Tuning a minibinder against ADP-ribose pyrophosphatase

The starting design is a 65-residue, three-helix minibinder set against ADP-ribose pyrophosphatase from Eubacteriales. Every structure and binding change described here is a computational prediction, not an observation.

Target sequence: MGKNNCSDNEMYEQTLSEEMIFEGKVFTCVTRNVKLTDGSESIREVVIHTGGACILPVDSDLNCYLVRQYRSGAGEIMLEVPAGKIEPGEEPVKCAIRELKEETGFVADKVESLGVNVATPAYCSERIHMFMATGLEYAGAEPEVHEFLGLQKIPLTTLVEMCDKGEIKDSKTVISIYKASRRLL

Starting binder sequence: SDTEEDKEIKRRIREAYEEAFEKNGWKPMSEEKLEGNVQLFLNYIKEGKVTLEEFLEHMYEVFIP

Backbone model:
């Protein structure tokens, strides 16, 4: 039975220097001059991205509330769990609750963690904290009209089938749906 | 001030919210908050951003069982 005999400390690269290439509103791109574990030097290209939180809202009939959102990176409209960036000093769960209300108008009696997703670890620092919300009540929102019209109610079982067929492509959303199904179905 | 048509549009918007709360067993919004939401969507309708029929259809699909 094979296993990795290398200690985890031996796998770390030493950052020798770092240069900012681009600083934008959404992310910062840097290059890092690194010392590899064999002592040689290399360059890493890294996207530094503030982390986010997402939240799957599930009602008492096991319907979920998702949003349709155009994503410039993918160049398409995605069906996603409510999500947003964590603000400075904000706990991930508080971000999830805030984004739930802002994007859907819902508040929840119970919010539980579904873990953390690192979608692109090879070059992007983004971490997405995933949550599930139950015991939903509508508290109201002042949405933009397209946010209102983009909100969809879909049974959890239907969402699982859509994930099985590859019809949902957003990773945090697929993971949230499958994890919710294991807890609730 | 609201025209007679505005008042009728507001009534239909309000009824959709009230039906949503009743059918779901949700705690009703305060009157102030409910009127704010009704006015918000009346404004969107008058601005041509959504029709009353599109609003009602969406309320029925998402919020009203």
């Amino acid at each position: 039975m094979g296993k990795n005999n290398c200690s985890d400390n031996e796998m770390y690269e030493q950052t020798l220097s770092e240069e900012m290439i681009f600083e934008g509103k959404v992310f910062t791109c840097v290059t890092r001059n690194v010392k590899l574990t064999d002592g040689s030097e290399s360059i890493r290209e890294v996207v530094i991205h503030t982390g986010g939180a997402c939240i799957l809202p599930v009602d008492s009939d096991l319907n979920c509330y998702l949003v349709r959102q155009y994503r410039s990176g993918a160049g398409e409209i995605m069906l996603e769990v409510p999500a947003g960036k964590i603000e400075p000093g904000e706990e991930p769960v508080k971000c999830a609750i805030r984004e739930l209300k802002e994007e859907t108008g819902f508040v929840a009696d119970k919010v539980e963690s579904l873990g953390v997703n690192v979608a692109t670890p090879a070059y992007c620092s983004e971490r997405i904290h995933m949550f599930m919300a139950t015991g939903l009540e509508y508290a109201g929102a002042e949405p933009e009209v397209h946010e209102f019209l983009g909100l969809q109610k879909i049974p959890l079982t239907t969402l699982v089938e859509m994930c099985d067929k590859g019809e949902i492509k957003d990773s945090k959303t697929v993971i949230s749906i499958y994890k919710a199904s294991r807890r609730l179905l | 001030s609201d025209t007679e048509e505005d008042k009728e549009i507001k009534r239909r918007i309000r009824e959709a919210y009230e039906e949503a709360f009743e059918k779901n067993g949700w705690k009703p919004m305060s009157e102030e908050k409910l009127e704010g939401n009704v006015q918000l969507f009346l404004n969107y309708i008058k601005e041509g951003k959504v029709t009353l029929e599109e609003f009602l259809e969406h309320m029925y699909e998402v919020f009203i069982p």

The binder's first helix and the loop after it lie against the target strand carrying Glu137 and Tyr138. Its second helix follows the target loop around Glu142 and Pro143, while its third covers the target's Phe148, Leu149 and Leu151.

Each trial alters the template, meaning the best design up to that point, and is compared with it. Replaced residues always belong to the binder, and the residues they touch belong to the target.

Problem. The first trial makes Trp26Gln and Val62Gln. Trp26, in a loop, rests against Phe106, Glu137 and Tyr138; Val62, on helix 3, meets Tyr65 and Leu151. What is the predicted effect?

Solution. It is strongly negative, and the template stays. The variant cannot be placed reliably on the target. Polar amides probably make poor covers for these largely hydrophobic patches, though either replacement could be responsible.

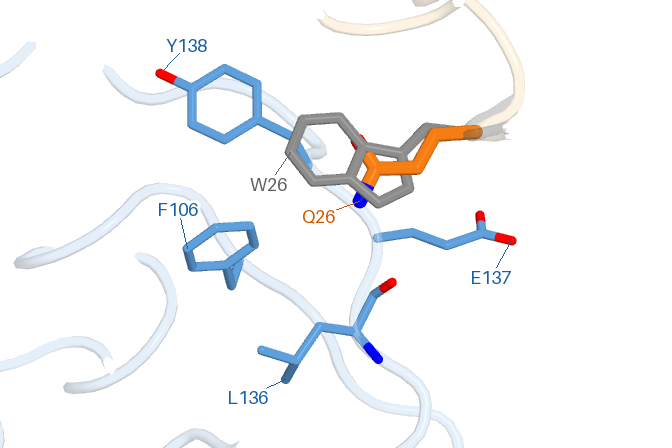
Trp26Gln, overlaid on the template's pose, near target Phe106, Leu136, Glu137 and Tyr138, with the old side chain gray, the new one orange and target residues blue. Throughout, dashed lines are the polar contacts of just the one model drawn; the text follows the consensus of the predictions, so the two can differ.

Problem. On helix 2, Leu40 touches Glu142, while Tyr44 hydrogen-bonds to the Pro143 backbone and leans on Val145. How do Leu40Ala and Tyr44Trp fare?

Solution. They come out far behind in the prediction. Ala40 has no lasting contact. Trp44 spreads across Pro143, Glu144, Val145 and Phe148 but loses the hydrogen bond. Wider coverage, even with gains elsewhere, apparently cannot repay these losses.

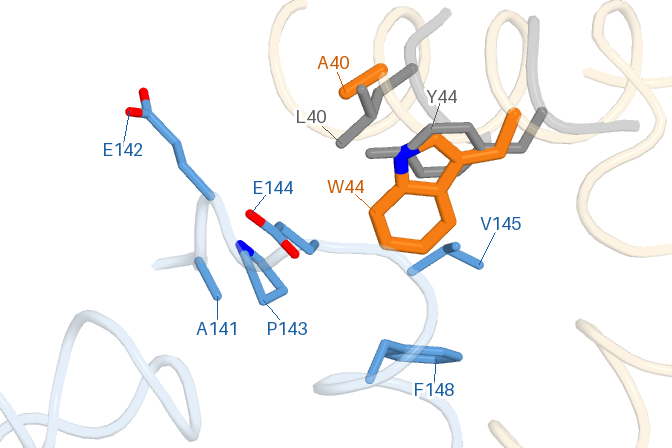
Tyr44Trp and Leu40Ala beside target residues Ala141 through Val145 and Phe148.

Problem. Asn37 on helix 2 only grazes Ala141, as Glu61 on helix 3 does Lys153. What follows from Asn37Met and Glu61Trp?

Solution. The pair is predicted to be harmless but no help, so the template stands. Met37 lies against Gly140 and Ala141 and Trp61 against Gln152, while the binder's Met29 loses Tyr138. Added nonpolar contact at these margins seems worth little.

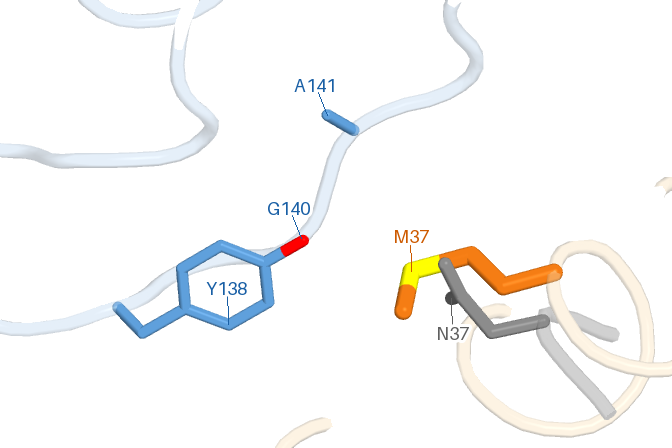
Asn37Met near target Tyr138, Gly140 and Ala141.

Problem. This trial combines Tyr17His and Lys49Gln. Tyr17, on helix 1, brushes Tyr138, and the loop residue Lys49 rests on Val145. Which way does the prediction move?

Solution. The variant is inferior by the score. Gln49 still meets Val145, and His17 holds no steady contact. So small a difference in contacts does not clearly explain the result.

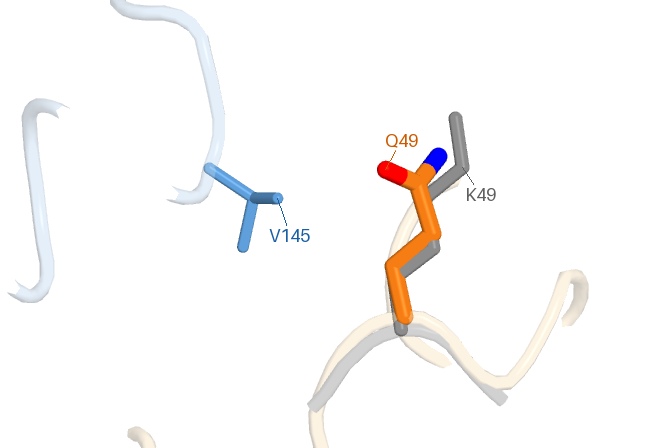
Lys49Gln next to target Val145.

Problem. Tyr17 skims Tyr138, and Phe63 on helix 3 lies against both Tyr138 and Leu151. What do Tyr17Asp and Phe63Val do?

Solution. They are predicted to destabilize the complex severely, and no dependable pose emerges. Valine may be too short to span both partners, and aspartate may put a charge where a ring fits better.

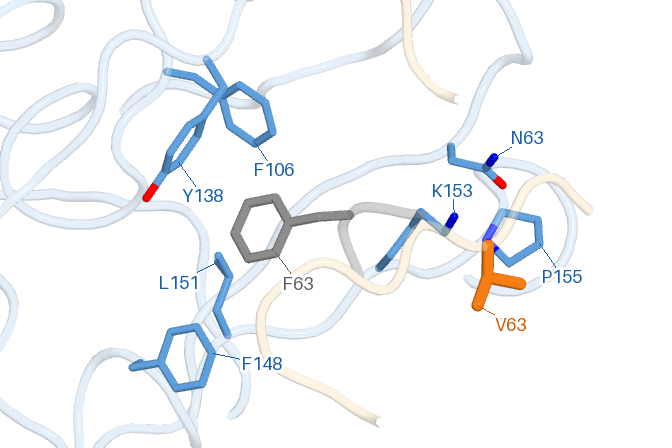
Phe63Val, overlaid on the template's pose, among target residues including Phe106, Tyr138, Phe148 and Leu151.

Problem. Consider Tyr17Trp with Trp26Phe, where Tyr17 lightly touches Tyr138 and Trp26 covers Phe106, Glu137 and Tyr138. How does the trial turn out?

Solution. It comes out behind in the prediction. Trp17 reaches Tyr138 and Phe148, while Phe26 meets Tyr65, Phe106, Leu136 and Tyr138. The binder's Asn24 and Gly25 gain hydrogen bonds, but its His58 loses the bond to the target's Leu151, and its Val62 leaves Tyr65. The new rings seem to shift the binder at the expense of helix 3.

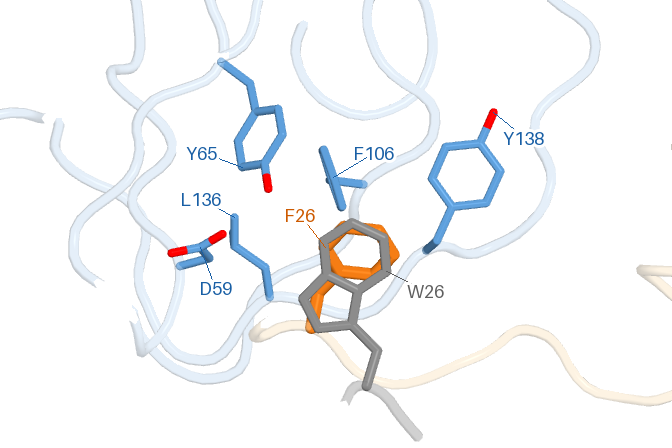
Trp26Phe, with the template overlaid on the new pose, near target Tyr65, Phe106, Leu136 and Tyr138.

Problem. Tyr44 bonds to the Pro143 backbone and touches Val145; Val50, in a loop, sits on Val145 and Leu149. What is expected of Tyr44Arg and Val50Met?

Solution. They are predicted to be very harmful. Arg44 keeps the hydrogen bond and touches Glu144 and Val145, so that bond alone is not enough. Met50 trades Val145 for Phe148, the binder's Lys49 also leaves Val145, and its Lys33 nears the target's Lys101. A looser fit around Val145 and repulsion between the lysines may both contribute.

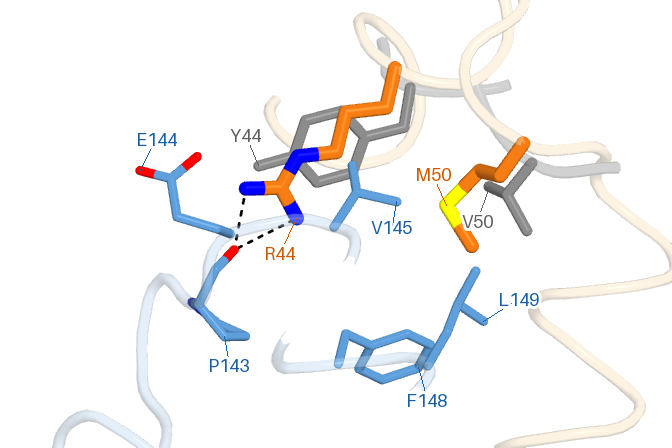
Tyr44Arg and Val50Met with target Pro143, Glu144, Val145, Phe148 and Leu149.

Problem. Tyr17 and Glu61 make only glancing contact with Tyr138 and Lys153, respectively. Where do Tyr17Phe and Glu61Leu leave the design?

Solution. They leave it about level in the prediction, and the template is unchanged. Phe17 has no steady partner and Leu61 still just skims Lys153; contacts gained elsewhere bring no clear benefit. Neither the hydroxyl at 17 nor the charge at 61 appears essential.

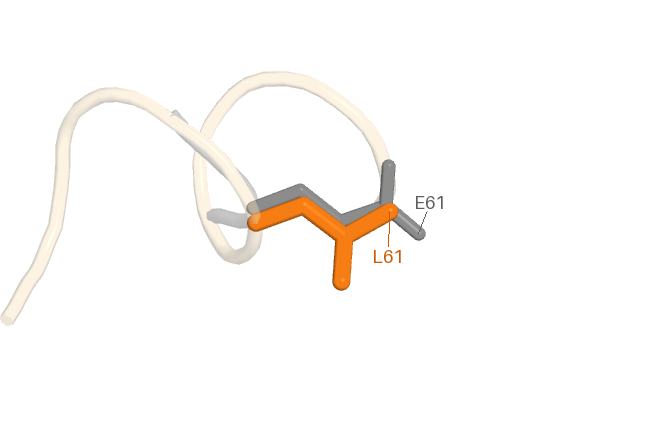
Glu61Leu, with no target residue near enough to draw.

Problem. The loop residue Met29 lies on Tyr138 and Ala139, and Val62 on Tyr65 and Leu151. How does a trial of Met29Val and Val62Thr compare?

Solution. The predicted effect is negative. Both new residues keep the old partners, though the binder's Lys33 again approaches the target's Lys101. Threonine has valine's shape but may bring a hydroxyl into nonpolar surroundings, and the shorter Val29 may fit less snugly.

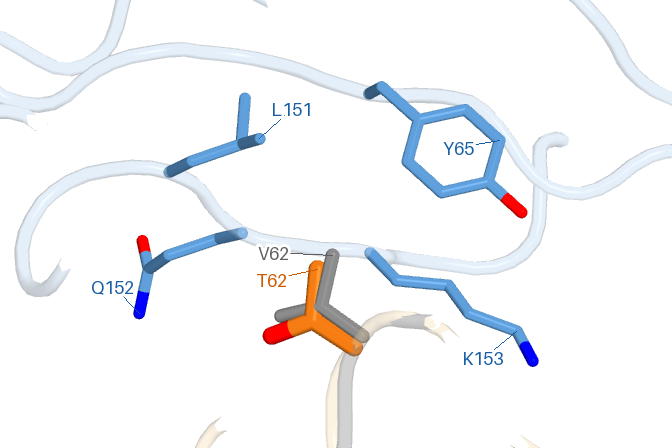
Val62Thr beside target Tyr65, Leu151, Gln152 and Lys153.

Problem. Glu61Asp and Val62Phe alter neighbors on helix 3, where Glu61 brushes Lys153 and Val62 meets Tyr65 and Leu151. What is the outcome?

Solution. The variant is far inferior by the score. Asp61 has no lasting contact. Phe62 keeps valine's partners and adds Lys153, including a backbone hydrogen bond, while the binder's Lys33 sits near the target's Lys101. The ring may be too bulky, or aspartate may weaken the helix.

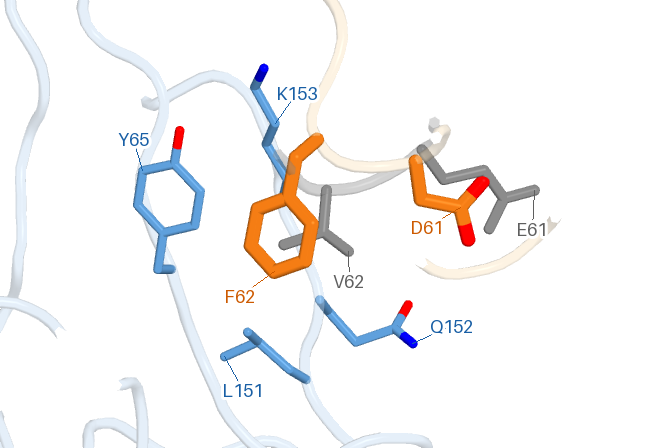
Val62Phe and Glu61Asp with target Tyr65, Leu151, Gln152 and Lys153.

Problem. Leu40 contacts Glu142, and Tyr44 engages the Pro143 backbone and Val145. What happens with Leu40Met and Tyr44His?

Solution. The prediction puts them far behind, without a trustworthy pose. Histidine may be too short to do tyrosine's job, although the more flexible methionine could share the blame.

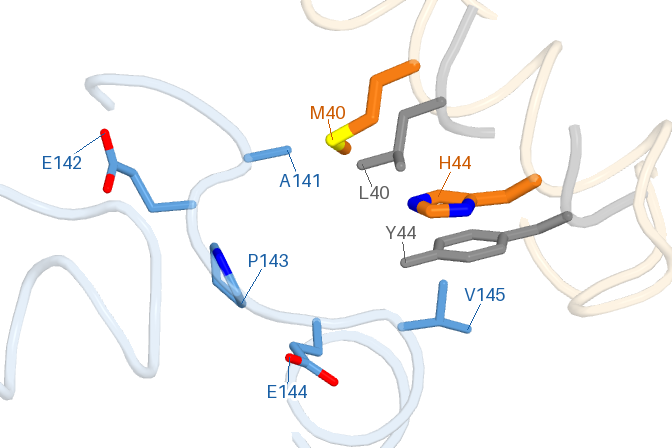
Tyr44His and Leu40Met near target residues Ala141 through Val145.

Problem. Tyr44 bonds to the Pro143 backbone beside Val145, and Phe63 spans Tyr138 and Leu151. How do Tyr44Phe and Phe63Met compare with the template?

Solution. They are predicted to destabilize the complex greatly, leaving the binder's position uncertain. Phenylalanine lacks the hydroxyl for that bond, and methionine lacks a flat ring to set against Tyr138. Either loss might account for the result.

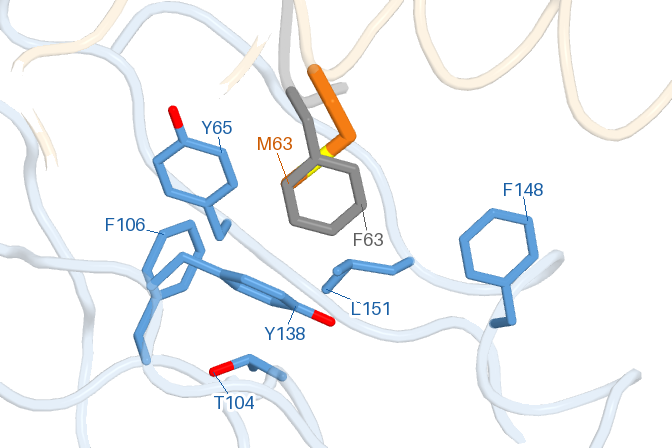
Phe63Met, overlaid on the template's pose, among target residues including Tyr65, Phe106, Tyr138 and Leu151.

Problem. Two loop residues change in Lys27Arg and Ile64Met. Lys27 lies along Glu137, and Ile64 hardly reaches Lys153. What does the prediction say?

Solution. The predicted effect is about neutral, and neither replacement is kept. Arg27 adds a salt bridge to Glu137, and Met64 forms a backbone hydrogen bond with Lys153. Water may compete for such polar contacts, leaving little net gain.

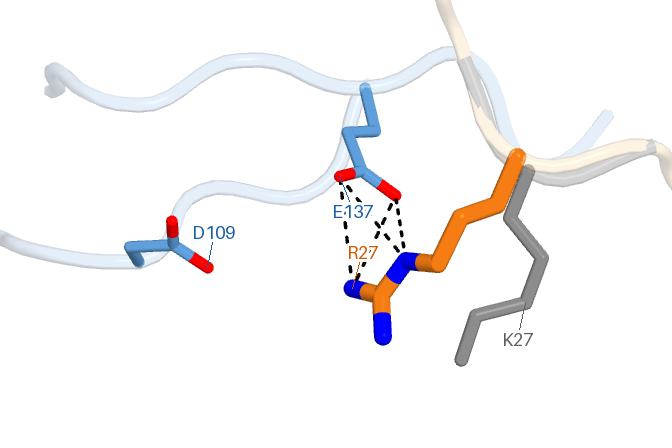
Lys27Arg with target Asp109 and Glu137.

Problem. Asn37 grazes Ala141. His58, on helix 3, rests on Phe148 and Leu149 and hydrogen-bonds to the backbones of Phe148 and Leu151. What comes of Asn37Gln and His58Lys?

Solution. They are predicted to stabilize the complex, and both enter the template. Gln37 hydrogen-bonds to the Ala141 backbone. Lys58 still lies on Phe148 and Leu149 but bonds to the backbones of Leu149 and Leu151. The binder's Tyr17 also settles against Tyr138, and its Val62 against Gln152. Longer polar side chains probably reach the target's backbone more comfortably, though the credit cannot be divided.

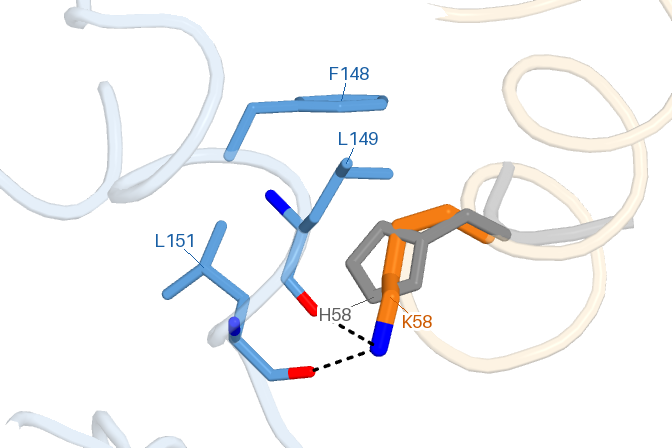
His58Lys beside target Phe148, Leu149 and Leu151.

Problem. In the new template, Phe41 on helix 2 meets Phe148, and Lys49 meets Val145. How do Phe41Glu and Lys49Leu fare?

Solution. They are predicted to be very harmful, and no reliable pose is found. The likelier cause is swapping an aromatic ring for a carboxylate against Phe148, but Leu49 cannot be cleared.

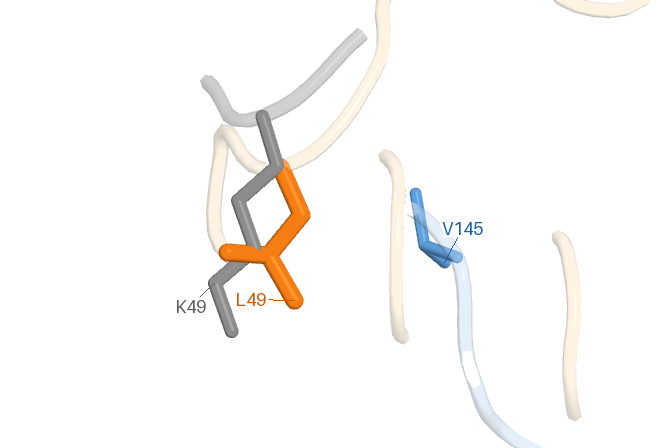
Lys49Leu next to target Val145.

Problem. Tyr17 now lies against Tyr138, while Glu61 skims Leu151, Gln152 and Lys153. What is the effect of Tyr17Glu and Glu61Tyr?

Solution. The variant falls far behind in the prediction and has no well-defined placement. Position 61 tolerates tryptophan and leucine in earlier trials, so suspicion falls on the charge at 17, echoing Tyr17Asp.

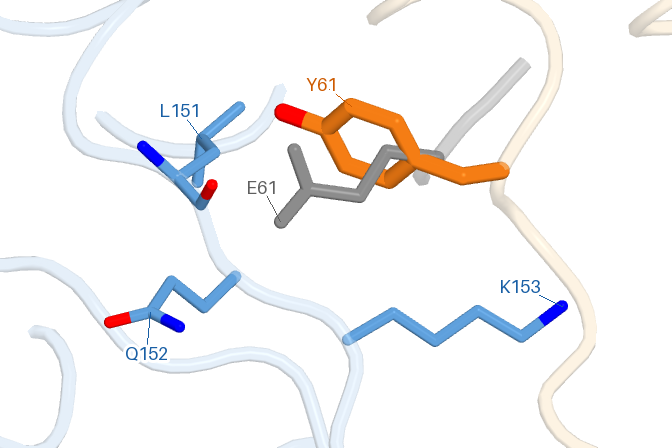
Glu61Tyr, overlaid on the template's pose, near target Leu151, Gln152 and Lys153.

Problem. Phe21 on helix 1 and Met29 in the following loop both touch Tyr138. What do Phe21Met and Met29Leu bring?

Solution. The variant is superior by the score and becomes the template. Met21 has no steady contact, Leu29 covers Tyr138 and Ala139, and the binder's Gln37 gains a hydrogen bond to Tyr138. Leucine may fit better here, or removing the ring may let Tyr138 settle; the trial cannot distinguish these.

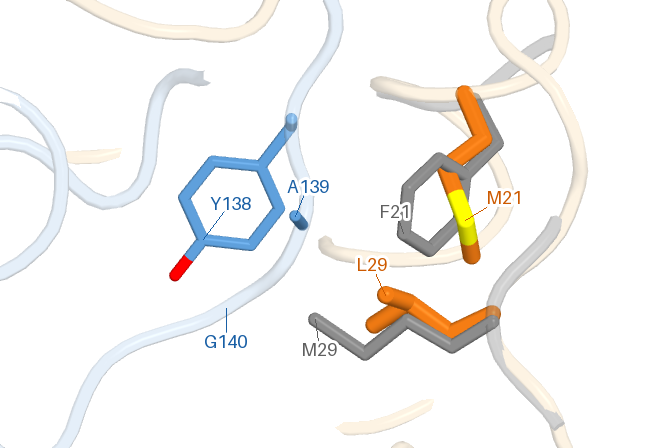
Met29Leu and Phe21Met with target Tyr138, Ala139 and Gly140.

The best design overall carries Phe21Met, Met29Leu, Asn37Gln and His58Lys. It comes out far ahead of the start in the prediction, with a confidently modelled interface.

Final binder sequence: SDTEEDKEIKRRIREAYEEAMEKNGWKPLSEEKLEGQVQLFLNYIKEGKVTLEEFLEKMYEVFIP

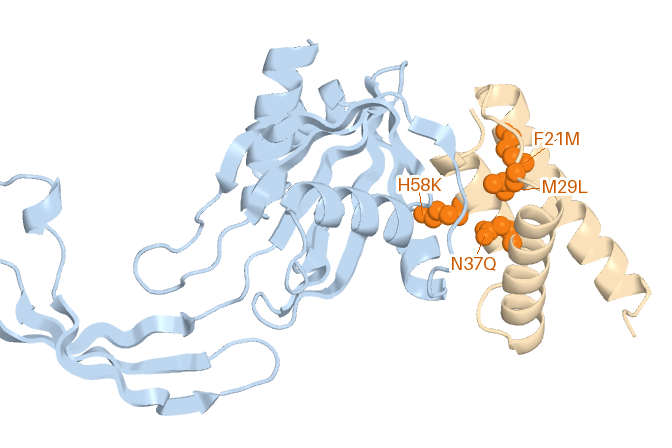
The whole final complex, with the target pale blue, the binder pale orange and side chains that differ from the start as orange spheres.

Because replacements come in pairs, lessons about single positions are inferences. The predictions favor hydrophobic cover for the target's Phe106, Tyr138 and Leu151, supplied by the binder's Trp26, Leu29 and Phe63, with an uncharged aromatic ring at 17 and a small nonpolar valine at 62. They also favor keeping the binder's Phe41, along with the untested Phe55 and Met59, against the target's Phe148, and its Leu40, Lys49 and Val50 along the target stretch from Glu142 to Leu149.

The favored polar contacts go mainly to the target's backbone: binder Gln37 to Ala141, Tyr44 to Pro143, and Lys58 to Leu149 and Leu151. Binder positions 27, 61 and 64 seem to offer little gain. The predictions discourage acids at binder positions 17 and 41, smaller side chains at 26 and 63, polarity or bulk at 62, and every substitute tried for Tyr44.